# Nanobody variants against limonene-1,2-epoxide hydrolase

The target was limonene-1,2-epoxide hydrolase from Mycobacteriaceae.

Target sequence: MPGKASAESVVRGFMAAWPRWQVDELAGFFGDRAAWVDGHNQPSIGIDAIKARLATIGRLLPGPTVEVKNLLASGSTVMVERIDVIRLKGETFNVEVTGVFDVDGGGRIVRWRDYYDSRALEESIIALLSTA

Starting nanobody, numbered sequentially along the chain: EVQLVESGGRLVRTGGSLRLSCAASGLTFDDATMSWFRQAPGKEREVVADILPVFGITWHADFVKGRFTISRDNAKNTVYLQMNSLKPEDTAVYYCARRPFLDKDNADHWGQGTQVTVSS

This is the structural model for those sequences.
């Protein structure tokens, strides 16, 4: 019988899978009714919406790597201060993110909220897309 | 076949508001930058606003900043332009355009346009 993963280990495993960015693998970390709030974006509610967003990201971006600065876990809640390292069109973008994850008793993410300063990212992406 | 169809353009008074819609068919636009352009009589076509995929990033030209807001609804495959505090200078044909993400080239699809007329 498989053992129950801690909330911390679930979240670390999820982020470790990002460089592969395989949609079914990533979706397997979520409960069916999970909610994902990515900064200012419209929330992705439920596994179908989450899979759709994961698929869109995978078509547009290579899977990022993660540099964890701080991780704090308390029961079912995990808070991660991290740097998401995104490589796009030969450039590297470091996005400082604080995320909050809630993990249910079955070891599935049921809520994921990311907070980051979107202004710097917006300026960088717009500049990259504007060069000839 | 990909089509972009604008709607909602009409005659409005100075200071009024209007919401334009652009519905896409044949392709999803969730992986593309969507843009509104406008062209007034005798003038060059100019970009009004962009909305990028994935990150939800928007950009608005200075001449509409604070008055116009671009948005999208991926479930309806539709992009919007909310236009407030309209001025006679905003009179133009408004076009919706699609630009593939990370493509530095011009838009690959254009709508036929919708006329906005702002009366004094």
């Amino acid at each position: 019988m498989p053992g129950k993963a801690s909330a911390e280990s679930v979240v670390r495993g999820f982020m470790a899978a990002w460089p592969r960015w395989q949609v079914d693998e990533l979706a397997g970390f979520f409960g069916d009714r999970a909610a994902w709030v990515d900064g200012h974006n419209q929330p992705s509610i439920g596994i179908d919406a989450i899979k759709a967003r994961l698929a869109t990201i995978g078509r547009l971006l290579p899977g990022p790597t993660v540099e964890v600065k701080n991780l704090l876990a308390s029961g079912s809640t995990v808070m991660v201060e991290r740097i998401d390292v995104i490589r796009l069109k030969g450039e590297t973008f470091n996005v400082e993110v604080t995320g909050v994850f809630d993990v249910d008793g079955g070891g599935r993410i049921v809520r994921w909220r990311d907070y980051y300063d979107s202004r710097a990212l917006e300026e960088s992406i717009i500049a990259l897309l504007s060069t000839a | 076949e990909v089509q972009l169809v604008e709607s909602g353009g009409r005659l409005v008074r100075t200071g009024g508001s209007l919401r334009l819609s652009c519905a896409a068919s044949g392709l999803t636009f969730d992986d593309a930058t969507m843009s509104w352009f406008r062209q007034a009589p005798g003038k060059e076509r100019e970009v009004v606003a962009d909305i990028l995929p994935v990150f939800g990033i928007t950009w608005h030209a200075d001449f509409v900043k604070g008055r116009f807001t671009i948005s999208r609804d991926n479930a309806k495959n539709t992009v919007y332009l909310q236009m407030n505090s309209l001025k006679p200078e905003d009179t133009a044909v408004y076009y919706c355009a699609r630009r593939p993400f990370l493509d530095k080239d011009n838009a690959d699809h254009w709508g036929q346009g919708t006329q906005v007329t702002v009366s004094s």

All structures and binding outcomes here were predicted, with no affinity measurements behind them.

## 1. F101L

With F101L, in CDR3, predicted binding was weaker than for the starting design. The binder's F101 had rested against the target's L60 and L129, bridging two helical segments. The leucine variant could not be placed reliably on the target, so its contacts were unknown. Leucine is also hydrophobic, which suggested that the size or flat shape of the ring mattered. The starting design remained the incumbent.

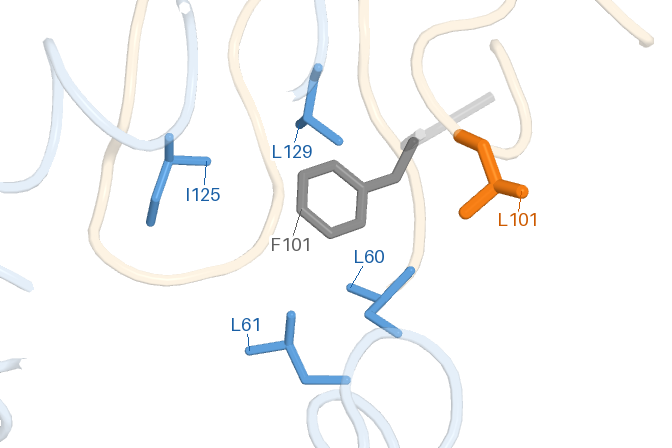
F101L, with the old side chain in gray, the new one in orange, and target residues L60, L61, I125 and L129 in blue. Here and below, any dashes link polar atoms that lie close in one sampled model; the text goes by what most predictions agree on, which may be fewer bonds.

## 2. I57L

The CDR2 mutation I57L was expected to give a weaker binder and was not kept. The binder's I57 had lain along a target helix, against E122, I125 and I126, but no dependable binding geometry emerged with leucine. These side chains have the same size and differ in where they branch, so the helix surface was probably sensitive to shape.

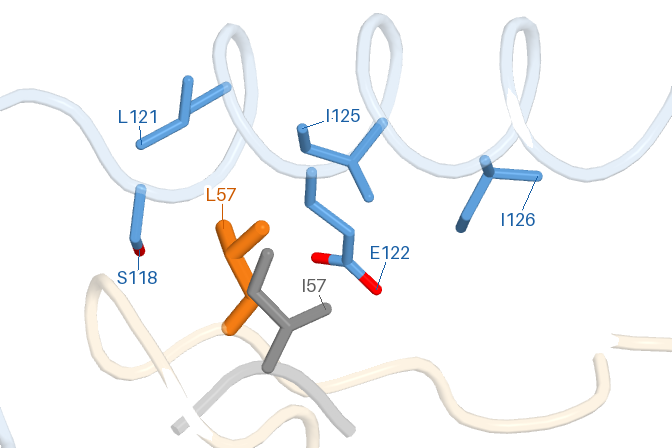
I57L beside target residues S118, L121, E122, I125 and I126.

## 3. I57F

I57F made predicted binding far stronger. The phenylalanine retained isoleucine's contacts with the target's E122, I125 and I126 and extended to S118 and L121. Nearby, the binder's L52 gained contact with target I126, and the backbone of its T58 formed a hydrogen bond to target E122. A broad ring apparently covered more of the helix face, something that merely moving a branch in I57L could not offer. This candidate became the incumbent.

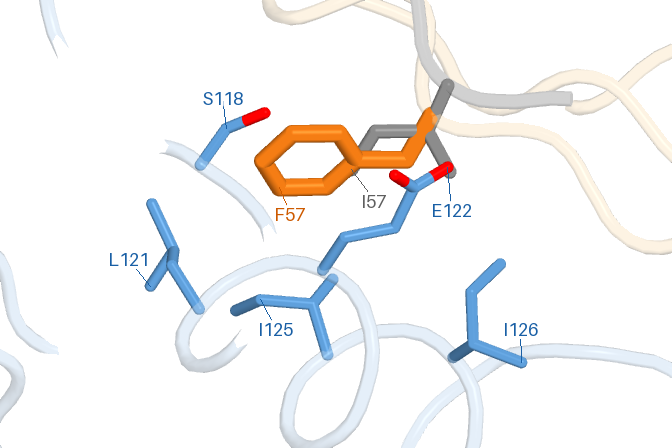
I57F with target residues S118, L121, E122, I125 and I126.

## 4. L52H

The candidate carrying L52H, in CDR2, was expected to be a weaker binder than the incumbent. Leucine had touched the target's I126, whereas histidine lay against L129. The binder's K104 gained contact with target S130, but its F57 lost target I126, and the hydrogen bonds from binder D50 to target T131 and from the binder's T58 backbone to target E122 disappeared. A polar ring may have suited this hydrophobic patch poorly and displaced its neighbors. L52 was retained.

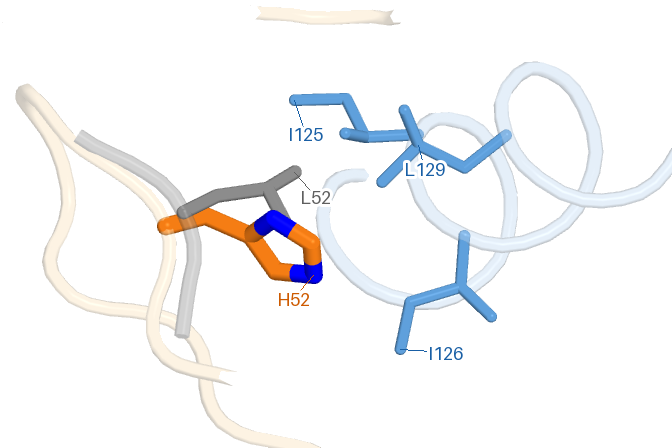
L52H near target residues I125, I126 and L129.

## 5. A107V

Predicted binding was stronger with A107V, in CDR3. Neither alanine nor valine made a persistent contact with the target, and the only gain was between the binder's K104 and the target's S130. Valine might have steadied the loop, but the contacts did not establish a cause. The mutation was carried forward, making the incumbent I57F+A107V.

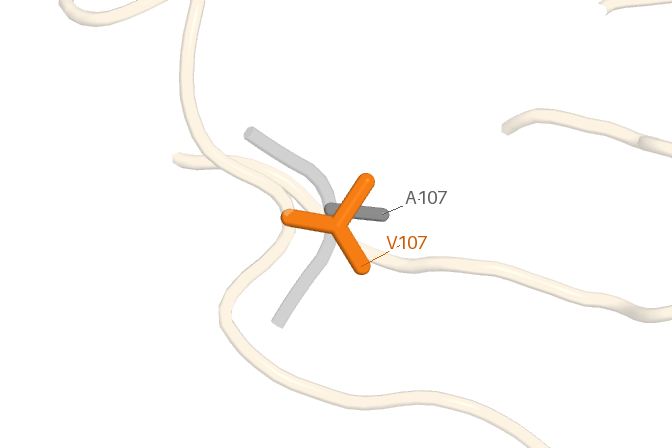
A107V, with no target residue close enough to be drawn.

## 6. W59Q

W59Q, in CDR2, weakened predicted binding and was set aside. Tryptophan had reached both I126 and A132 of the target, while glutamine reached only I126. The binder's V47 lost contact with target T131, and its D50 lost hydrogen bonds to target S130 and the T131 backbone.

In exchange, binder D30 gained a hydrogen bond to target T56 and a salt bridge with R59, and binder L52 met target L129. These gains seemed insufficient to offset the loosening at the target's C-terminal tail, which the large indole had probably helped to hold.

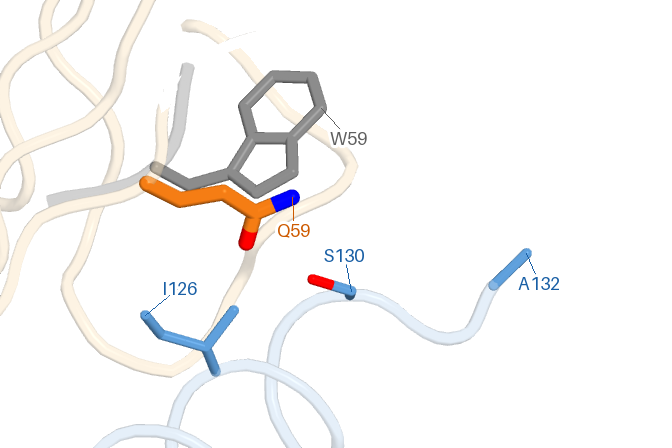
W59Q alongside target residues I126, S130 and A132.

## 7. R99I

A far weaker binder was expected from the CDR3 mutation R99I. The arginine had leaned against the target's T131 and hydrogen-bonded to it, and the isoleucine variant yielded no trustworthy complex. A short, nonpolar side chain has neither arginine's reach nor its hydrogen-bond donors, so a link to the tail was probably lost. The incumbent stood.

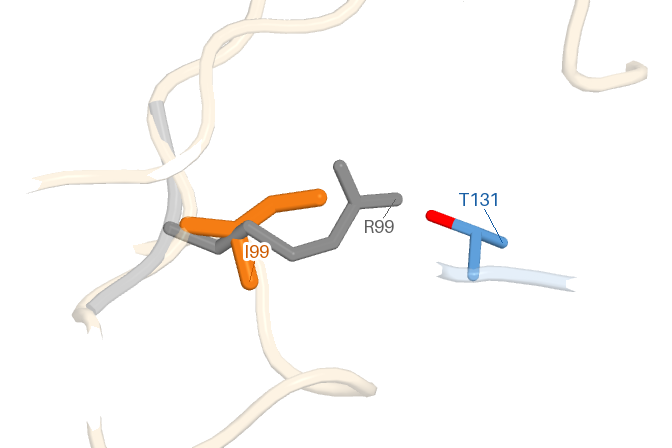
R99I, laid onto the earlier design's pose, with target residue T131.

## 8. K104L

For K104L, also in CDR3, predicted binding was weaker. Lysine had contacted the target's L129 and S130. Leucine kept L129 and added a backbone-to-backbone hydrogen bond with it, but lost S130. The binder's L52 also picked up target L129.

As with W59Q, however, binder V47 parted from target T131, and binder D50 lost its bonds to target S130 and the T131 backbone. Extra contact at L129 again appeared a poor trade for the tail interactions, and K104 stayed.

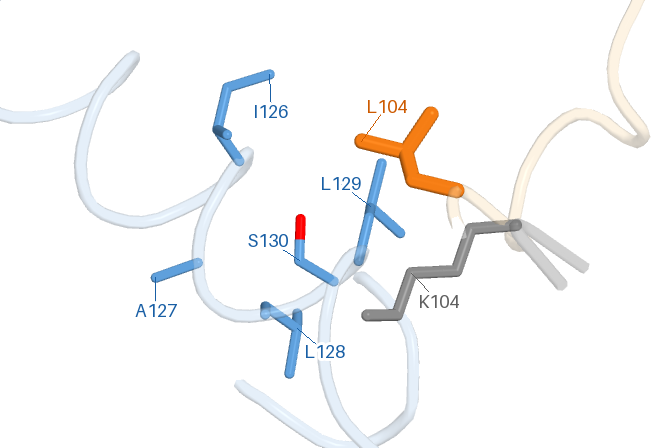
K104L next to target residues I126, A127, L128, L129 and S130.

## 9. F55E

F55E, in CDR2, was expected to be a much weaker binder. The phenylalanine had nestled among the target's L61, I86 and L121, whereas the glutamate variant had no reliable placement. Putting a carboxylate among these hydrocarbon side chains would likely cost it its hydration while giving up the ring's packing. The mutation was dropped.

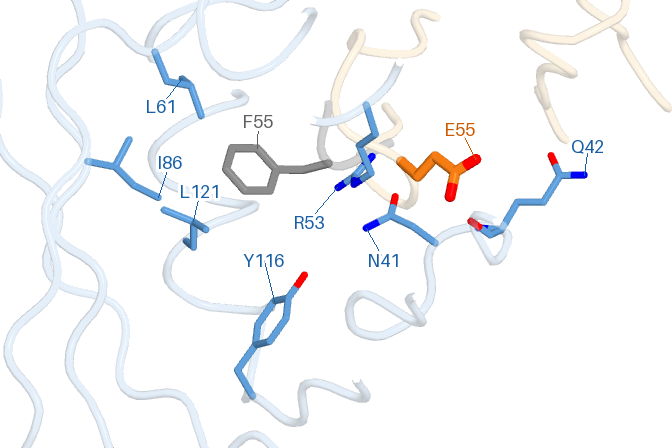
F55E, laid onto the earlier design's pose, with target residues including N41, R53, L61, I86 and L121.

## 10. F55Y

Predicted binding was far weaker with F55Y. Although tyrosine adds only a hydroxyl to the ring that had sat among target L61, I86 and L121, the variant's position on the target was too uncertain for contacts to be assigned. Together with F55E, this suggested a snug, nonpolar pocket with little tolerance for a polar tip, even on an aromatic ring. The incumbent kept F55.

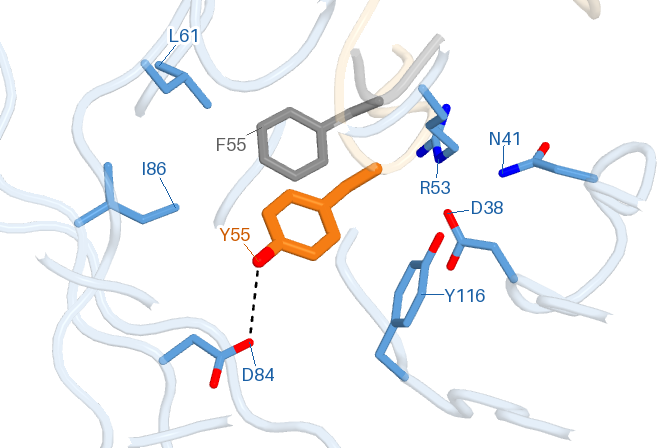
F55Y amid target residues including D38, N41, L61, D84, I86 and Y116.

## 11. F101G

F101G greatly weakened predicted binding and was not carried forward. In the incumbent, F101 had contacted the target's L60, L88 and L129, while glycine only grazed L60. The binder's L52 and L102 gained contacts with target L129 and L88, respectively, but its V47 lost target T131 and its D50 lost the bonds to target S130 and the T131 backbone.

Removing the side chain probably left a gap among the target's leucines and made CDR3 more flexible. Both this candidate and F101L were consistent with a need for a large hydrophobic ring.

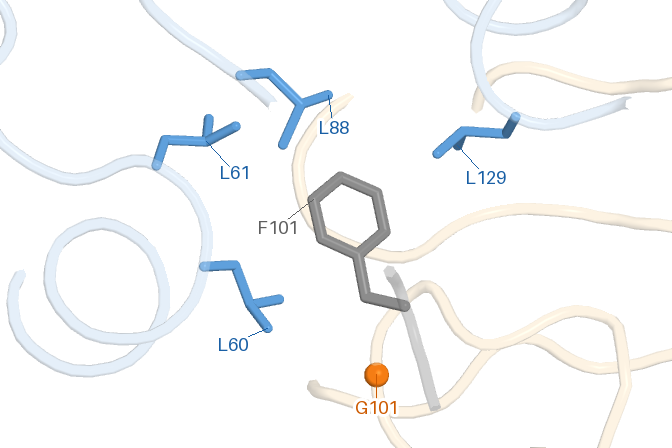
F101G with target residues L60, L61, L88 and L129.

## 12. D31T

The CDR1 candidate D31T was expected to be a far weaker binder. Aspartate had formed a salt bridge with the target's R59 and lain against L60. No well-defined complex was obtained with threonine. Because threonine is polar but neutral, loss of the charge pair was a plausible cause. The incumbent was unchanged.

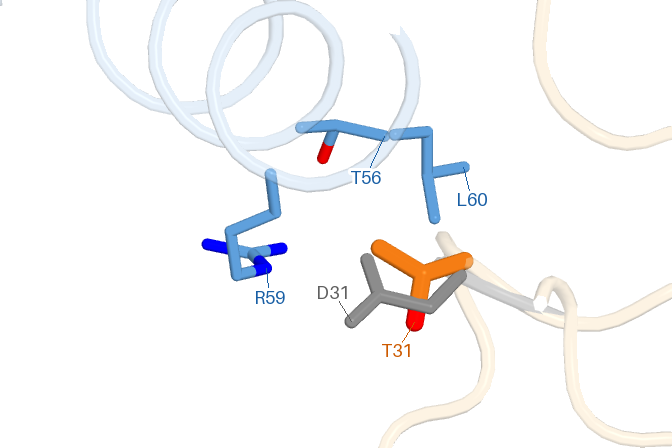
D31T, laid onto the earlier design's pose, beside target residues T56, R59 and L60.

## 13. D30Y

With D30Y, in CDR1, predicted binding was much weaker. The incumbent's D30 had only brushed the target's T56, and the tyrosine variant could not be positioned with confidence. So slight a contact did not explain so large an effect. D30 had paired with target R59 in the starting design, so its charge may still have helped, or the ring may have been too bulky here. Aspartate was kept.

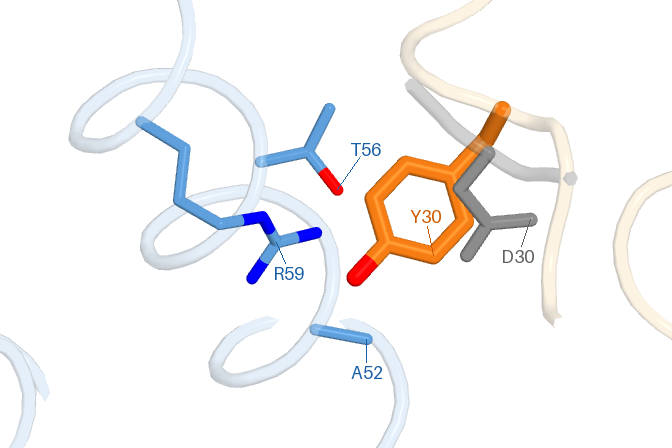
D30Y, laid onto the earlier design's pose, near target residues A52, T56 and R59.

## 14. A32Y

A32Y, in CDR1, was expected to give a stronger binder. Neither side chain touched the target consistently, and no contact changes elsewhere accounted for the result. Tyrosine may have filled space within the nanobody and supported its binding loops, though that remained conjecture. The incumbent became A32Y+I57F+A107V.

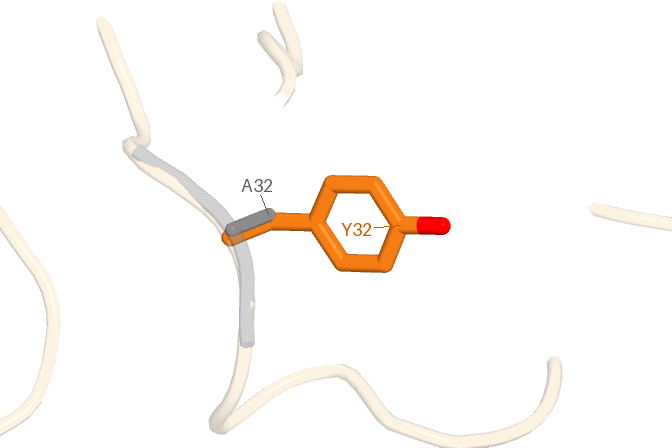
A32Y, with no target residue near enough to be shown.

## 15. G56S

G56S, in CDR2, left predicted binding essentially unchanged. Glycine and serine each made only glancing contact with the target's N41. There seemed to be room for a small side chain but little for it to gain, and the incumbent retained glycine.

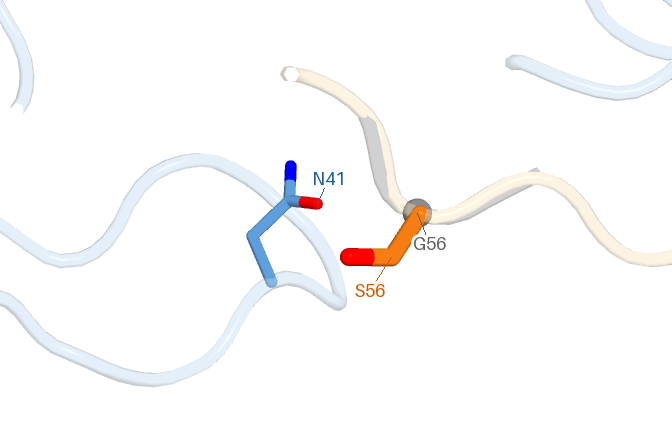
G56S beside target residue N41.

## 16. F57N

Predicted binding became far weaker with F57N. Phenylalanine had covered the target's S118, L121, E122, I125 and I126. Asparagine stayed against S118 and E122 and hydrogen-bonded to both, as well as to target H40 and the S118 backbone, but it lost L121, I125 and I126. The binder's V47 and D50 also lost their links to target T131.

The new hydrogen bonds presumably just replaced bonds to water and could not repay the loss of buried hydrophobic surface. F57 was retained.

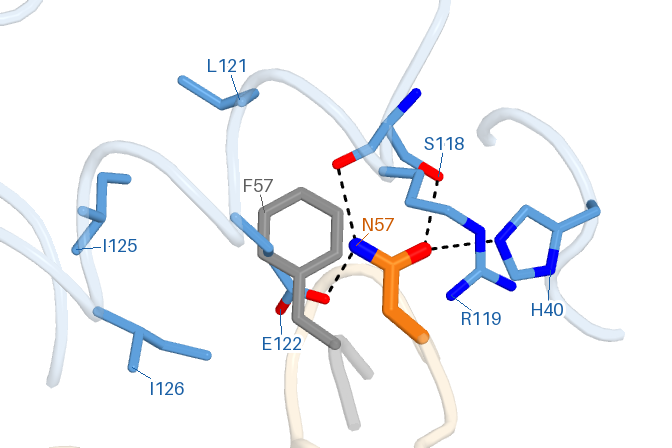
F57N with target residues including H40, S118, L121, E122, I125 and I126.

## 17. D31F

A much weaker binder was expected from D31F. The incumbent's D31 had hydrogen-bonded to the target's T56, paired with R59 and touched L60, while the phenylalanine variant's binding geometry was unresolved. Since both a small polar replacement and a large hydrophobic one had fared badly, the missing negative charge was the simplest shared explanation. The mutation was not adopted.

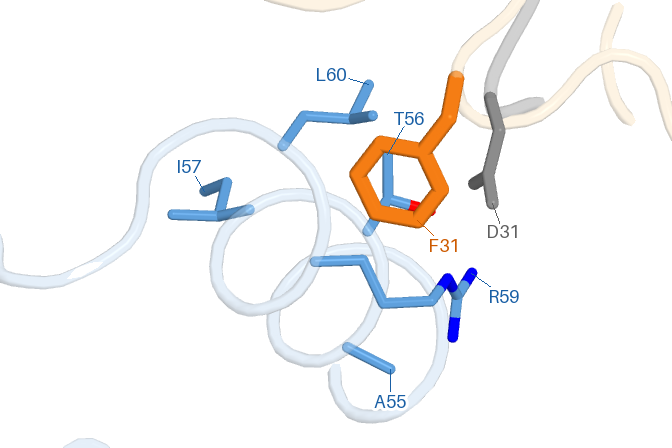
D31F, laid onto the earlier design's pose, with target residues A55, T56, I57, R59 and L60.

## The final design

The best design overall was A32Y+I57F+A107V. It was expected to be a far stronger binder than the start, and its interface was predicted with confidence.

Final sequence: EVQLVESGGRLVRTGGSLRLSCAASGLTFDDYTMSWFRQAPGKEREVVADILPVFGFTWHADFVKGRFTISRDNAKNTVYLQMNSLKPEDTAVYYCARRPFLDKDNVDHWGQGTQVTVSS

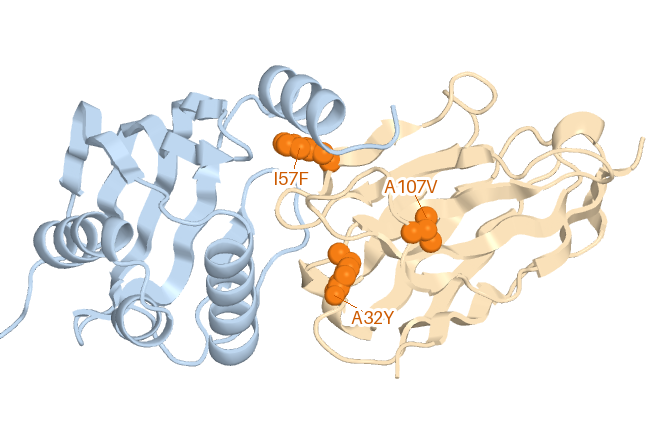
The whole final complex, with the target in pale blue, the binder in pale orange and the side chains that differ from the start as orange spheres.

## What this target wants from a binder

The predictions favored a hydrophobic core built on phenylalanines at binder positions 55, 57 and 101. F55 sat among target L61, I86 and L121, F57 covered the target's helix face from S118 to I126, and F101 bridged target L60, L88 and L129. Beside them, leucine at binder position 52 and tryptophan at 59, both against target I126, were preferred to the polar replacements tried.

Around that core, the predictions favored an acidic side chain at binder position 31, facing target R59, and aspartate over tyrosine at 30. They also favored keeping the binder's long, basic R99 and K104 by the target's tail at S130 and T131. Binder V47 and D50 were never mutated, but losses of their tail contacts repeatedly accompanied weaker predicted binding. Tyrosine at 32 and valine at 107 helped without steady target contact, for reasons that remained unclear.

The changes to avoid, on these predictions, were shrinking the core rings, adding polarity at 55 or 57, removing the charge at 31, and trading the hold on the target's tail for extra contacts elsewhere.